Scientist: The target is a YlbF family regulator from Veillonellaceae, with this sequence: MNIYDQAYELAKAIKTSEEMQRLDAAAEKLKENDEAKKMVKEYLTEQMKADYARMMGQKEDGEKYRKLQEMAVLVSNNSTAQEYLQAFLRWQQVAGDVQKIVGEAMMQGTDVLELEKQ

The starting minibinder is: SLLEELLIFFFHLAKQLIRDLNPEAKKAMNGVIKKLVDVALSGESEETQERKMREIGRKGIAEAKTKEARSAAFNLEQLYKQMVRLYFKAQQ

Here is the predicted structure of the unmutated complex.
């Protein structure tokens, strides 16, 4: 068994997965709806900025949290935006799970090098 | 911008990678993510960014107290190096 052949098979499975197909379909609808596209992009951007600020030690800002919730409601009320956000978040979960599986396998032979940590 | 779009994608993916870690490990891995993002925003060369990300990853692996945290640190390093490569390839 050639691990490069298996890596290509995994890439093929990713591209043909139900989760990727749903994301692609939602993305096509989003391309044709500038308002929905703006809603999703702004929401994901502001989520990232808020989380990054929290990691820098900033206290949670009630107004910023309220704005994020208002943006979430706006997205949920636009079917094109909601469809994309749901597909994006589901895909991110699947992609994260795949990365965990591959990464854990890649680390298998290196446990001996890390005995110093214990 | 392209960098901003890549940061959005990779940041959310990074958060998924650490989602199920215990609270102490998650806090440590959020620290790793912050350092990787800081390097990605540094404006430094591709070589310098990748070198700094390798160092961040090695330190995160060395400091990890569980196998899951160790794997997370490795995965976060690989993700952000991939983002850097994509960004600089697009600049060519």
């Amino acid at each position: 068994m050639n691990i490069y052949d298996q890596a290509y098979e995994l890439a093929k499975a990713i591209k043909t997965s139900e989760e990727m197909q749903r994301l692609d379909a939602a993305a096509e609808k989003l391309k044709e709806n500038d308002e929905a596209k703006k809603m999703v992009k702004e929401y994901l951007t502001e989520q990232m900025k808020a989380d990054y600020a929290r990691m820098m030690g900033q206290k949670e800002d009630g107004e910023k949290y309220r704005k994020l919730q208002e943006m979430a409601v706006l997205v949920s009320n636009n079917s094109t935006a909601q469809e994309y956000l749901q597909a994006f978040l589901r895909w991110q979960q699947v992609a994260g799970d795949v990365q965990k599986i591959v990464g854990e396998a890649m680390m298998q032979g290196t446990d001996v090098l890390e005995l110093e940590k214990q | 911008s392209l960098l901003e779009e890549l940061l959005i994608f990779f940041f959310h993916l990074a958060k998924q990678l650490i989602r199920d870690l215990n609270p102490e490990a998650k806090k440590a891995m959020n620290g790793v993510i912050k350092k990787l993002v800081d390097v990605a925003l540094s404006g430094e060369s591709e070589e310098t960014q990748e070198r700094k990300m390798r160092e961040i990853g090695r330190k995160g692996i060395a400091e990890a107290k569980t196998k899951e945290a160790r794997s997370a640190a490795f995965n976060l390093e690989q993700l952000y190096k991939q983002m850097v490569r994509l960004y600089f390839k697009a600049q060519q």

All structures and effects of sequence changes here are computed predictions, not measurements.

What happens when the binder takes K34V and A64K?

Colleague: The pair is predicted to improve binding. Val34, in the binder's helix 2, lies against target Tyr52, Met55 and Met56, as the lysine did, while loop position 64 makes no lasting contact in either form. Elsewhere, binder His12 gains a hydrogen bond to target Gln47, and binder Arg70 loses its contact with target Met107 and its salt bridge to Glu114. A compact nonpolar side chain plausibly suits the tyrosine and methionines, though neither substitution is isolated. This variant becomes the working design, the basis for comparison until another outranks it.

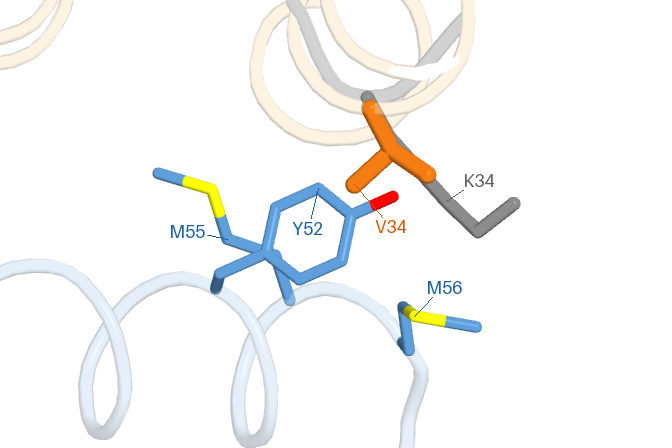
K34V beside target Tyr52, Met55 and Met56, with the old side chain gray, the new one orange and target residues blue. Dashes in these pictures mark polar contacts in a single prediction; the text counts only contacts that most of the models share.

Scientist: What about restoring that lysine with V34K, along with S1D?

Colleague: That variant ranks worse. The binder's first residue only grazes target Lys41, as serine or aspartate. Lys34 still meets target Tyr52 and Met56 but lacks the valine's contact with Met55, while binder Arg70 gains one with target Glu114. Both comparisons point toward valine at 34, although each includes a second substitution.

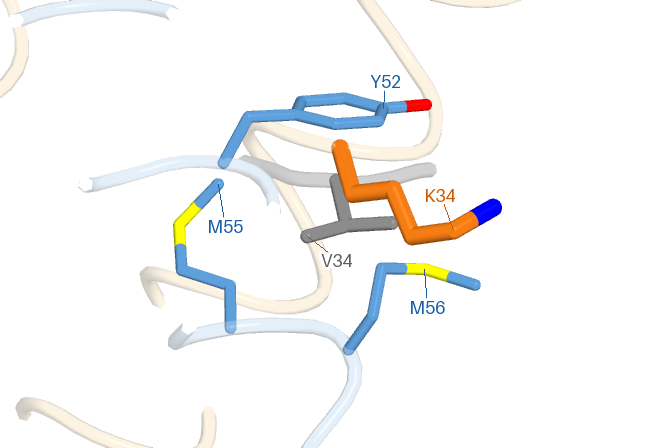
V34K beside target Tyr52, Met55 and Met56.

Scientist: How do I8S, L17Y and D20E fare together?

Colleague: Their predicted effect is negative. In helix 1, binder Ile8 nestles against target Leu44, Thr45 and Met48, which the small, polar serine hardly reaches. Tyr17 keeps the leucine's contacts with target Gln99 and Lys100 but loses Gly96. In the following loop, Glu20 preserves the salt bridge to target Lys100 while bringing its negative charge near Asp97. Lost packing and charge repulsion could both contribute, despite added contacts elsewhere.

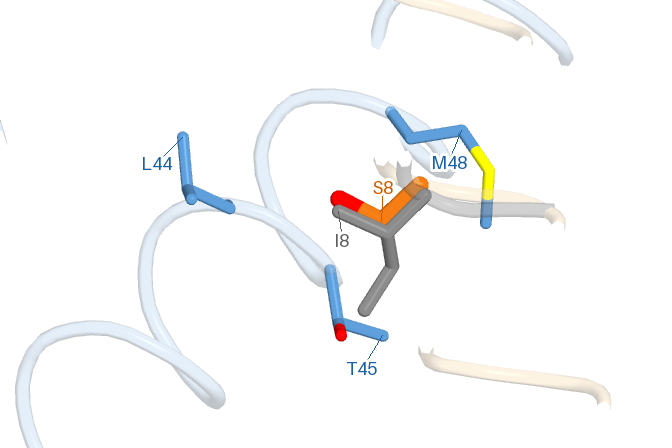
I8S with target Leu44, Thr45 and Met48.

Scientist: And V34R alone?

Colleague: It is computed to be unfavorable. Like the restored lysine, arginine touches target Tyr52 and Met56 but misses Met55. Binder Phe9 also loses contact with target Gln92, and binder His12 its hydrogen bond to target Gln47. With position 34 now isolated, the likely reading is that this largely nonpolar patch prefers valine to a long, positively charged side chain. Val34 stays.

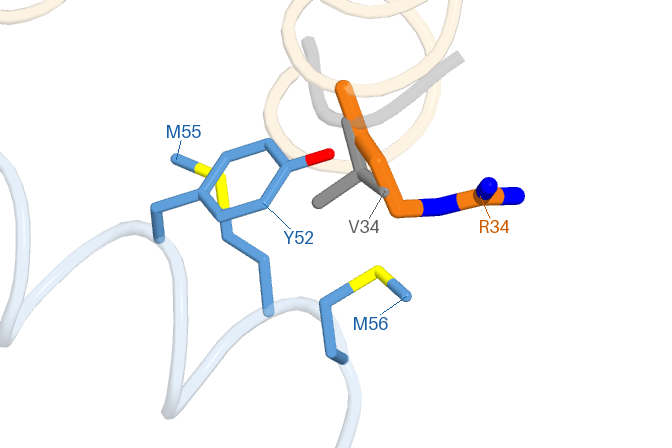
V34R next to target Tyr52, Met55 and Met56.

Scientist: What does R19T do?

Colleague: The ranking is essentially unchanged. Arg19, in helix 1, only brushes target Gln93, and threonine is similarly marginal against target Lys100. Binder Gln16 gains a backbone hydrogen bond with that lysine, without evident benefit. Position 19 seems to contribute little here, and the working design keeps arginine.

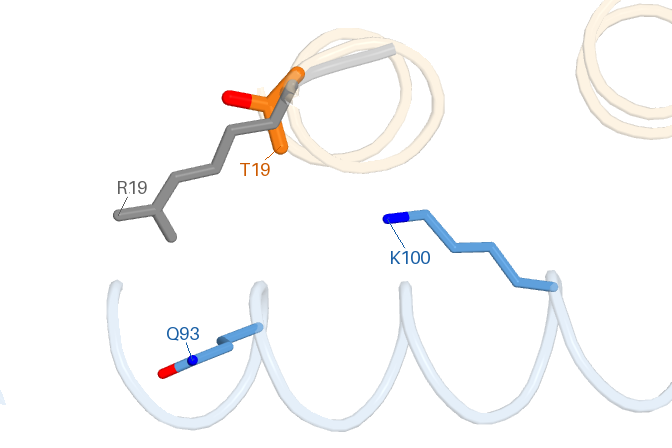
R19T with target Gln93 and Lys100.

Scientist: Suppose E5D is paired with L17A?

Colleague: The predicted effect is neutral, so neither is kept. Both sit in helix 1. Asp5 forms a salt bridge with target Lys41, which the glutamate scarcely touched, while Ala17 gives up most of the leucine's contact with target Gly96, Gln99 and Lys100. A gain may offset a loss, or both may matter little.

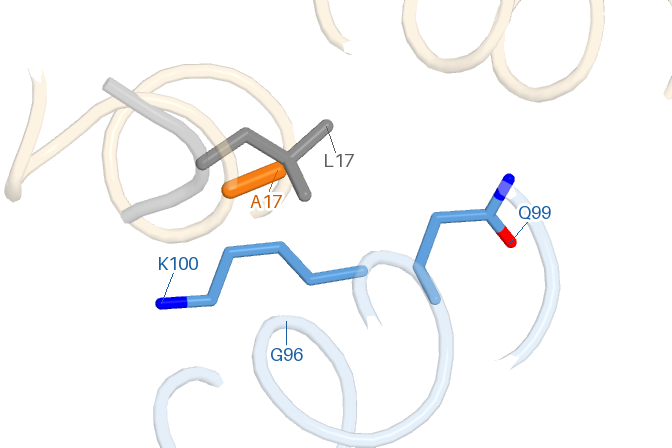
L17A opposite target Gly96, Gln99 and Lys100.

Scientist: What comes of I8N with F9H?

Colleague: They are predicted to impair binding severely. Asn8 still reaches target Leu44 and Met48 and makes a hydrogen bond to Thr45. Next door in helix 1, Phe9 rested against target Trp91 and Gln92, whereas histidine only skims Phe88 and Gln92. Polar groups are costly to remove from water, so the new hydrogen bond probably cannot repay the loss of hydrophobic side chains. How the damage divides between the positions is unknown.

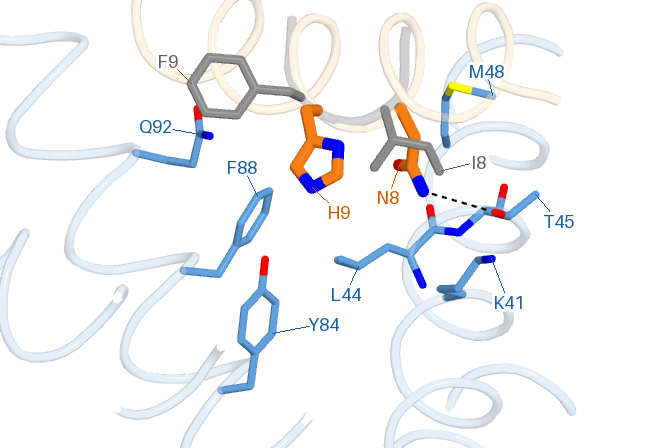
I8N and F9H among target residues including Leu44, Thr45, Met48, Phe88 and Gln92.

Scientist: How about F11G and V37L?

Colleague: This variant ranks far worse. Phe11, in helix 1, fits among target Met48, Asp51, Tyr52 and Met55, and glycine holds none of those contacts. Leu37, in helix 2, touches target Tyr52 as the valine did, although binder Val34 loses its contact there. Removing the ring likely leaves a hollow, and glycine also tends to destabilize helices. That makes F11G the stronger suspect, without clearing V37L.

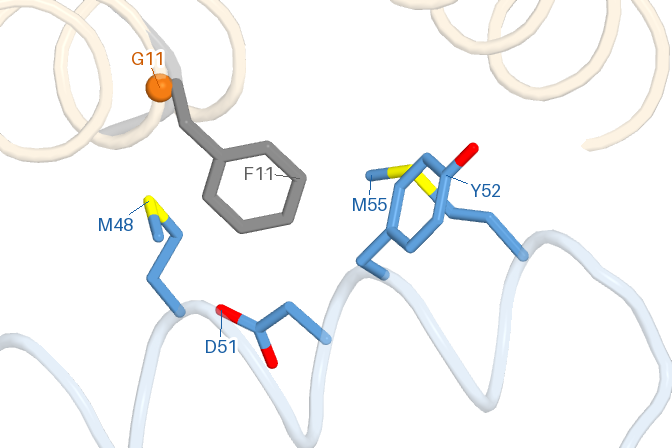
F11G with target Met48, Asp51, Tyr52 and Met55.

Scientist: And the combination of F9Q, K15M and F74T?

Colleague: It is computed to be unfavorable. Gln9 loses target Trp91 and retains only a light touch on Gln92. Met15, in helix 1, meets target Met55 as the lysine did. In helix 4, Phe74 spans target Gly103, Met106 and Met107, but threonine reaches only Met107. A target glycine leaves room for a broad ring to lie close, so losing Phe74 may be costly, though losing Phe9 could equally explain the result.

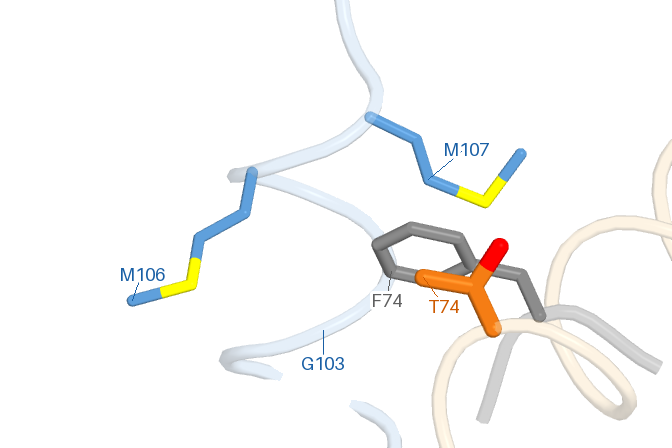
F74T facing target Gly103, Met106 and Met107.

Scientist: What is the effect of H12E, N30E and E46Q?

Colleague: Together they are predicted to improve binding. In helix 2, Glu30 keeps the asparagine's contact with target Met55 and adds a salt bridge to Arg54. In helix 1, Glu12 lies against target Phe88 and Gln92, giving up the histidine's contact with Leu44 and hydrogen bond to Gln47. Position 46, in helix 3, has no persistent target contact before or after. Binder Leu7 also gains target Met48, while binder Phe9 loses target Trp91. The new charge pair is an attractive explanation, but the credit belongs to the group, and all three enter the working design.

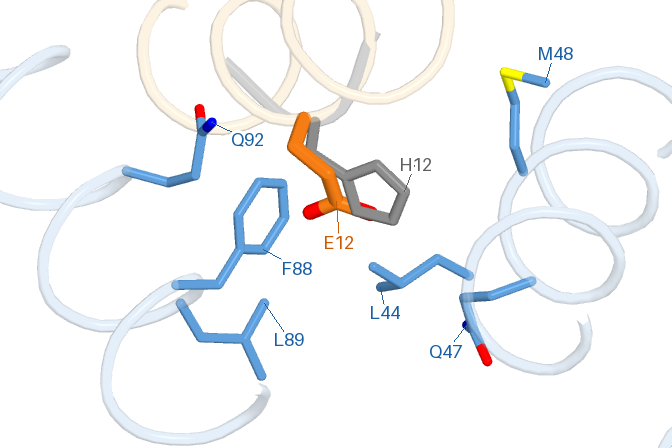
H12E among target residues including Leu44, Gln47, Phe88 and Gln92.

Scientist: Where does S71V rank?

Colleague: About level with the working design. Ser71, in helix 4, sits at the fringe of target Gly103, Glu104 and Met107. Valine makes fuller contact with the latter two, and binder Lys67 gains a salt bridge to target Glu104. These additions bring no clear predicted advantage, so serine stays.

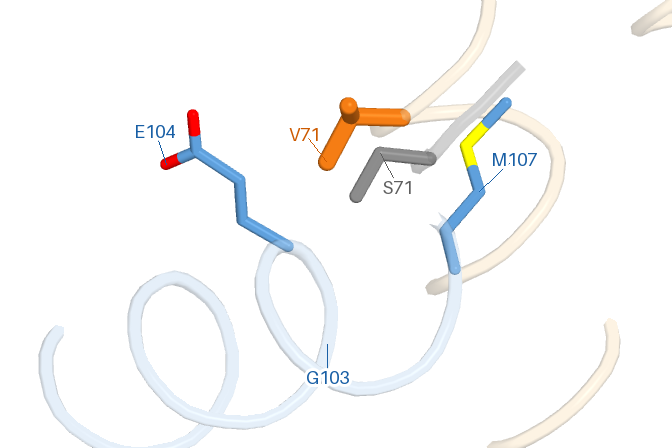
S71V near target Gly103, Glu104 and Met107.

Scientist: What about F9L, L17P and R19F?

Colleague: The predicted effect is strongly negative. In the working design, Phe9 engages target Gln92, Leu17 lies over target Gly96 and Gln99, and Arg19 now forms a salt bridge with target Asp97. The variant cannot be placed reliably on the target, so its contacts are unknown. Proline lacks the backbone hydrogen that a helix needs and may disrupt helix 1, but the other substitutions could share the blame.

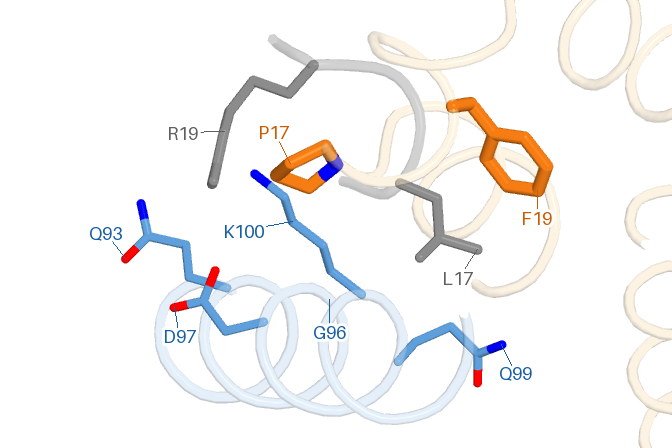
L17P and R19F with target Gln93, Gly96, Asp97, Gln99 and Lys100.

Scientist: How does F11Y fare by itself?

Colleague: It ranks far worse. Tyrosine keeps the contacts with target Met48, Asp51 and Met55 and adds a hydrogen bond to Asp51, but loses Tyr52. Nearby, binder Ile8 parts from target Met48, and binder Lys15 and Ile33 from target Met55. The only chemical difference is a hydroxyl, which suggests a snug site that cannot take an extra polar group without disturbing the surrounding packing.

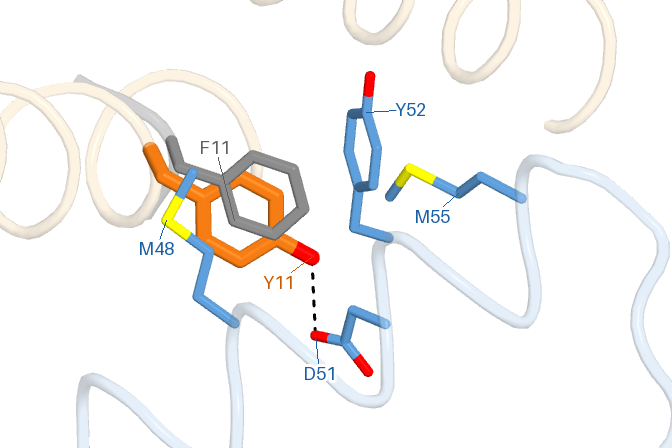
F11Y amid target Met48, Asp51, Tyr52 and Met55.

Scientist: And L79A?

Colleague: That substitution is computed to be favorable and joins the working design. Leu79, in helix 4, has no stable contact with the target, and alanine only just reaches target Gln99. Binder Asn75, a turn away, gains a backbone hydrogen bond with that glutamine. The smaller side chain may let the helix settle more comfortably, but such sparse contacts leave the cause uncertain.

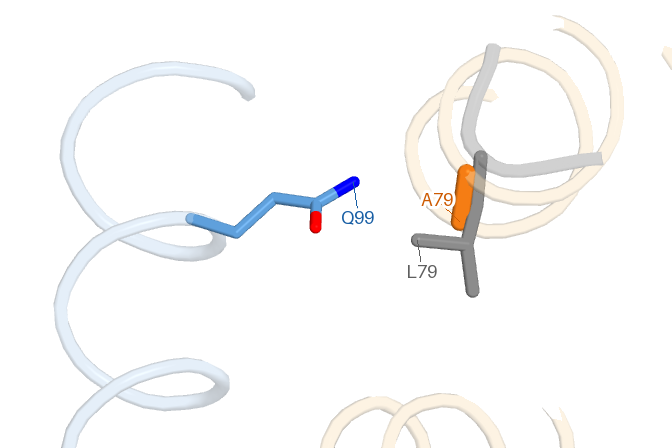
L79A near target Gln99.

Scientist: What happens with R58Y?

Colleague: It is predicted to impair binding. Arg58, in helix 3, makes no lasting target contact, whereas tyrosine leans against target Lys117, near the end of that chain. The contacts do not explain the decline, and arginine is retained.

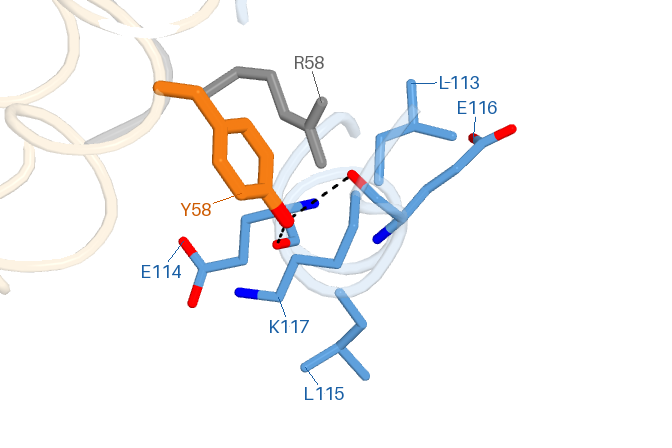
R58Y alongside target Leu113, Glu114, Leu115, Glu116 and Lys117.

Scientist: How does V37I compare?

Colleague: It ranks worse. Isoleucine touches target Tyr52 just as valine does, and the differences appear in the binder's helix 1. There, Leu7 loses target Met48, Ile8 loses target Thr45, and Phe9 loses its backbone hydrogen bond with target Gln92. Isoleucine's particular shape may shift how that helix sits.

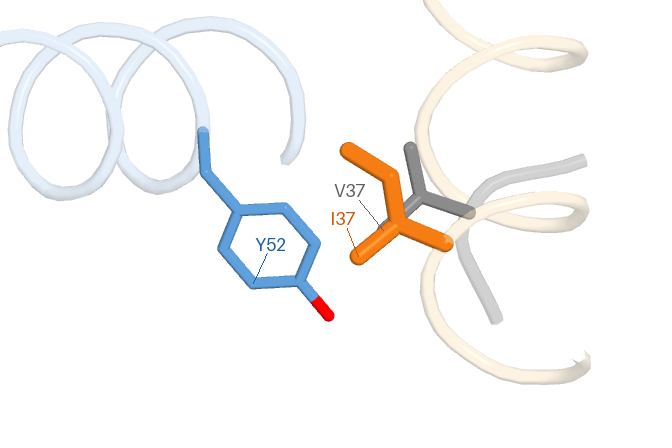
V37I beside target Tyr52.

Scientist: And V37Y?

Colleague: The predicted effect is about neutral, so valine stays. Tyrosine keeps the contact with target Tyr52 and extends to Met48, while binder Phe9 regains target Trp91. Since this much larger residue is tolerated, size alone cannot account for the isoleucine result.

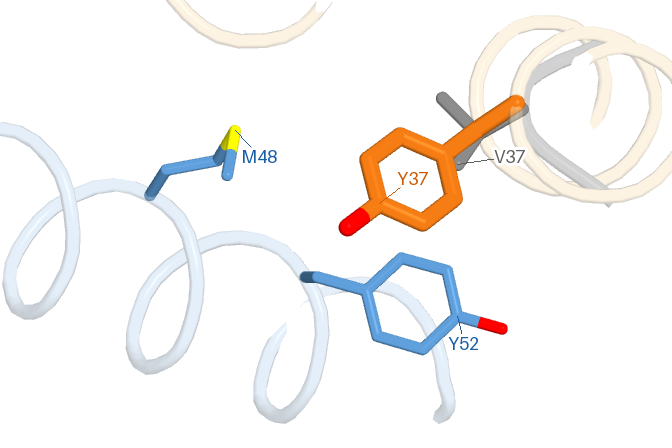
V37Y with target Met48 and Tyr52.

Scientist: Which design ranks best overall?

Colleague: The one carrying H12E, N30E, K34V, E46Q, A64K and L79A. It ranks far better than the start, and its interface is predicted with confidence. Its sequence is: SLLEELLIFFFELAKQLIRDLNPEAKKAMEGVIVKLVDVALSGESQETQERKMREIGRKGIAEKKTKEARSAAFNLEQAYKQMVRLYFKAQQ

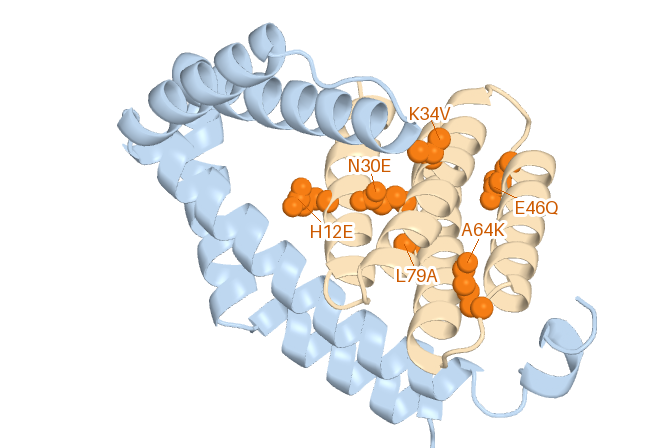
The whole final complex, with the target pale blue, the binder pale orange and side chains that differ from the start as orange spheres.

Scientist: So what does this target want from a binder?

Colleague: The predictions favor hydrophobic coverage of the target helix running from Leu44 to Met56. The clearest preferences on the binder are phenylalanine at 11, among target Met48, Asp51, Tyr52 and Met55, and a compact valine at 34. Valine or tyrosine serves at 37. Binder Ile8, Phe9 and Phe74 also appear to carry the interface, the two rings meeting target Gln92 and the patch around Met107 respectively, though that evidence comes from combined substitutions.

Around this core, the best design pairs opposite charges: binder Glu5, Asp20 and Glu30 with target Lys41, Lys100 and Arg54, and binder Lys15, Arg19 and Arg70 with target Asp51, Asp97 and Asp111. Their individual worth is not established. Alanine is favored over leucine at binder position 79.

The predictions argue against tyrosine at 11 or 58, long positive side chains at 34 and isoleucine at 37. With less certainty, they disfavor polar residues at 8, 9 and 74, glycine at 11 and proline at 17. An added contact or hydrogen bond does not by itself make a design rank better, especially when existing hydrophobic packing is lost along the way.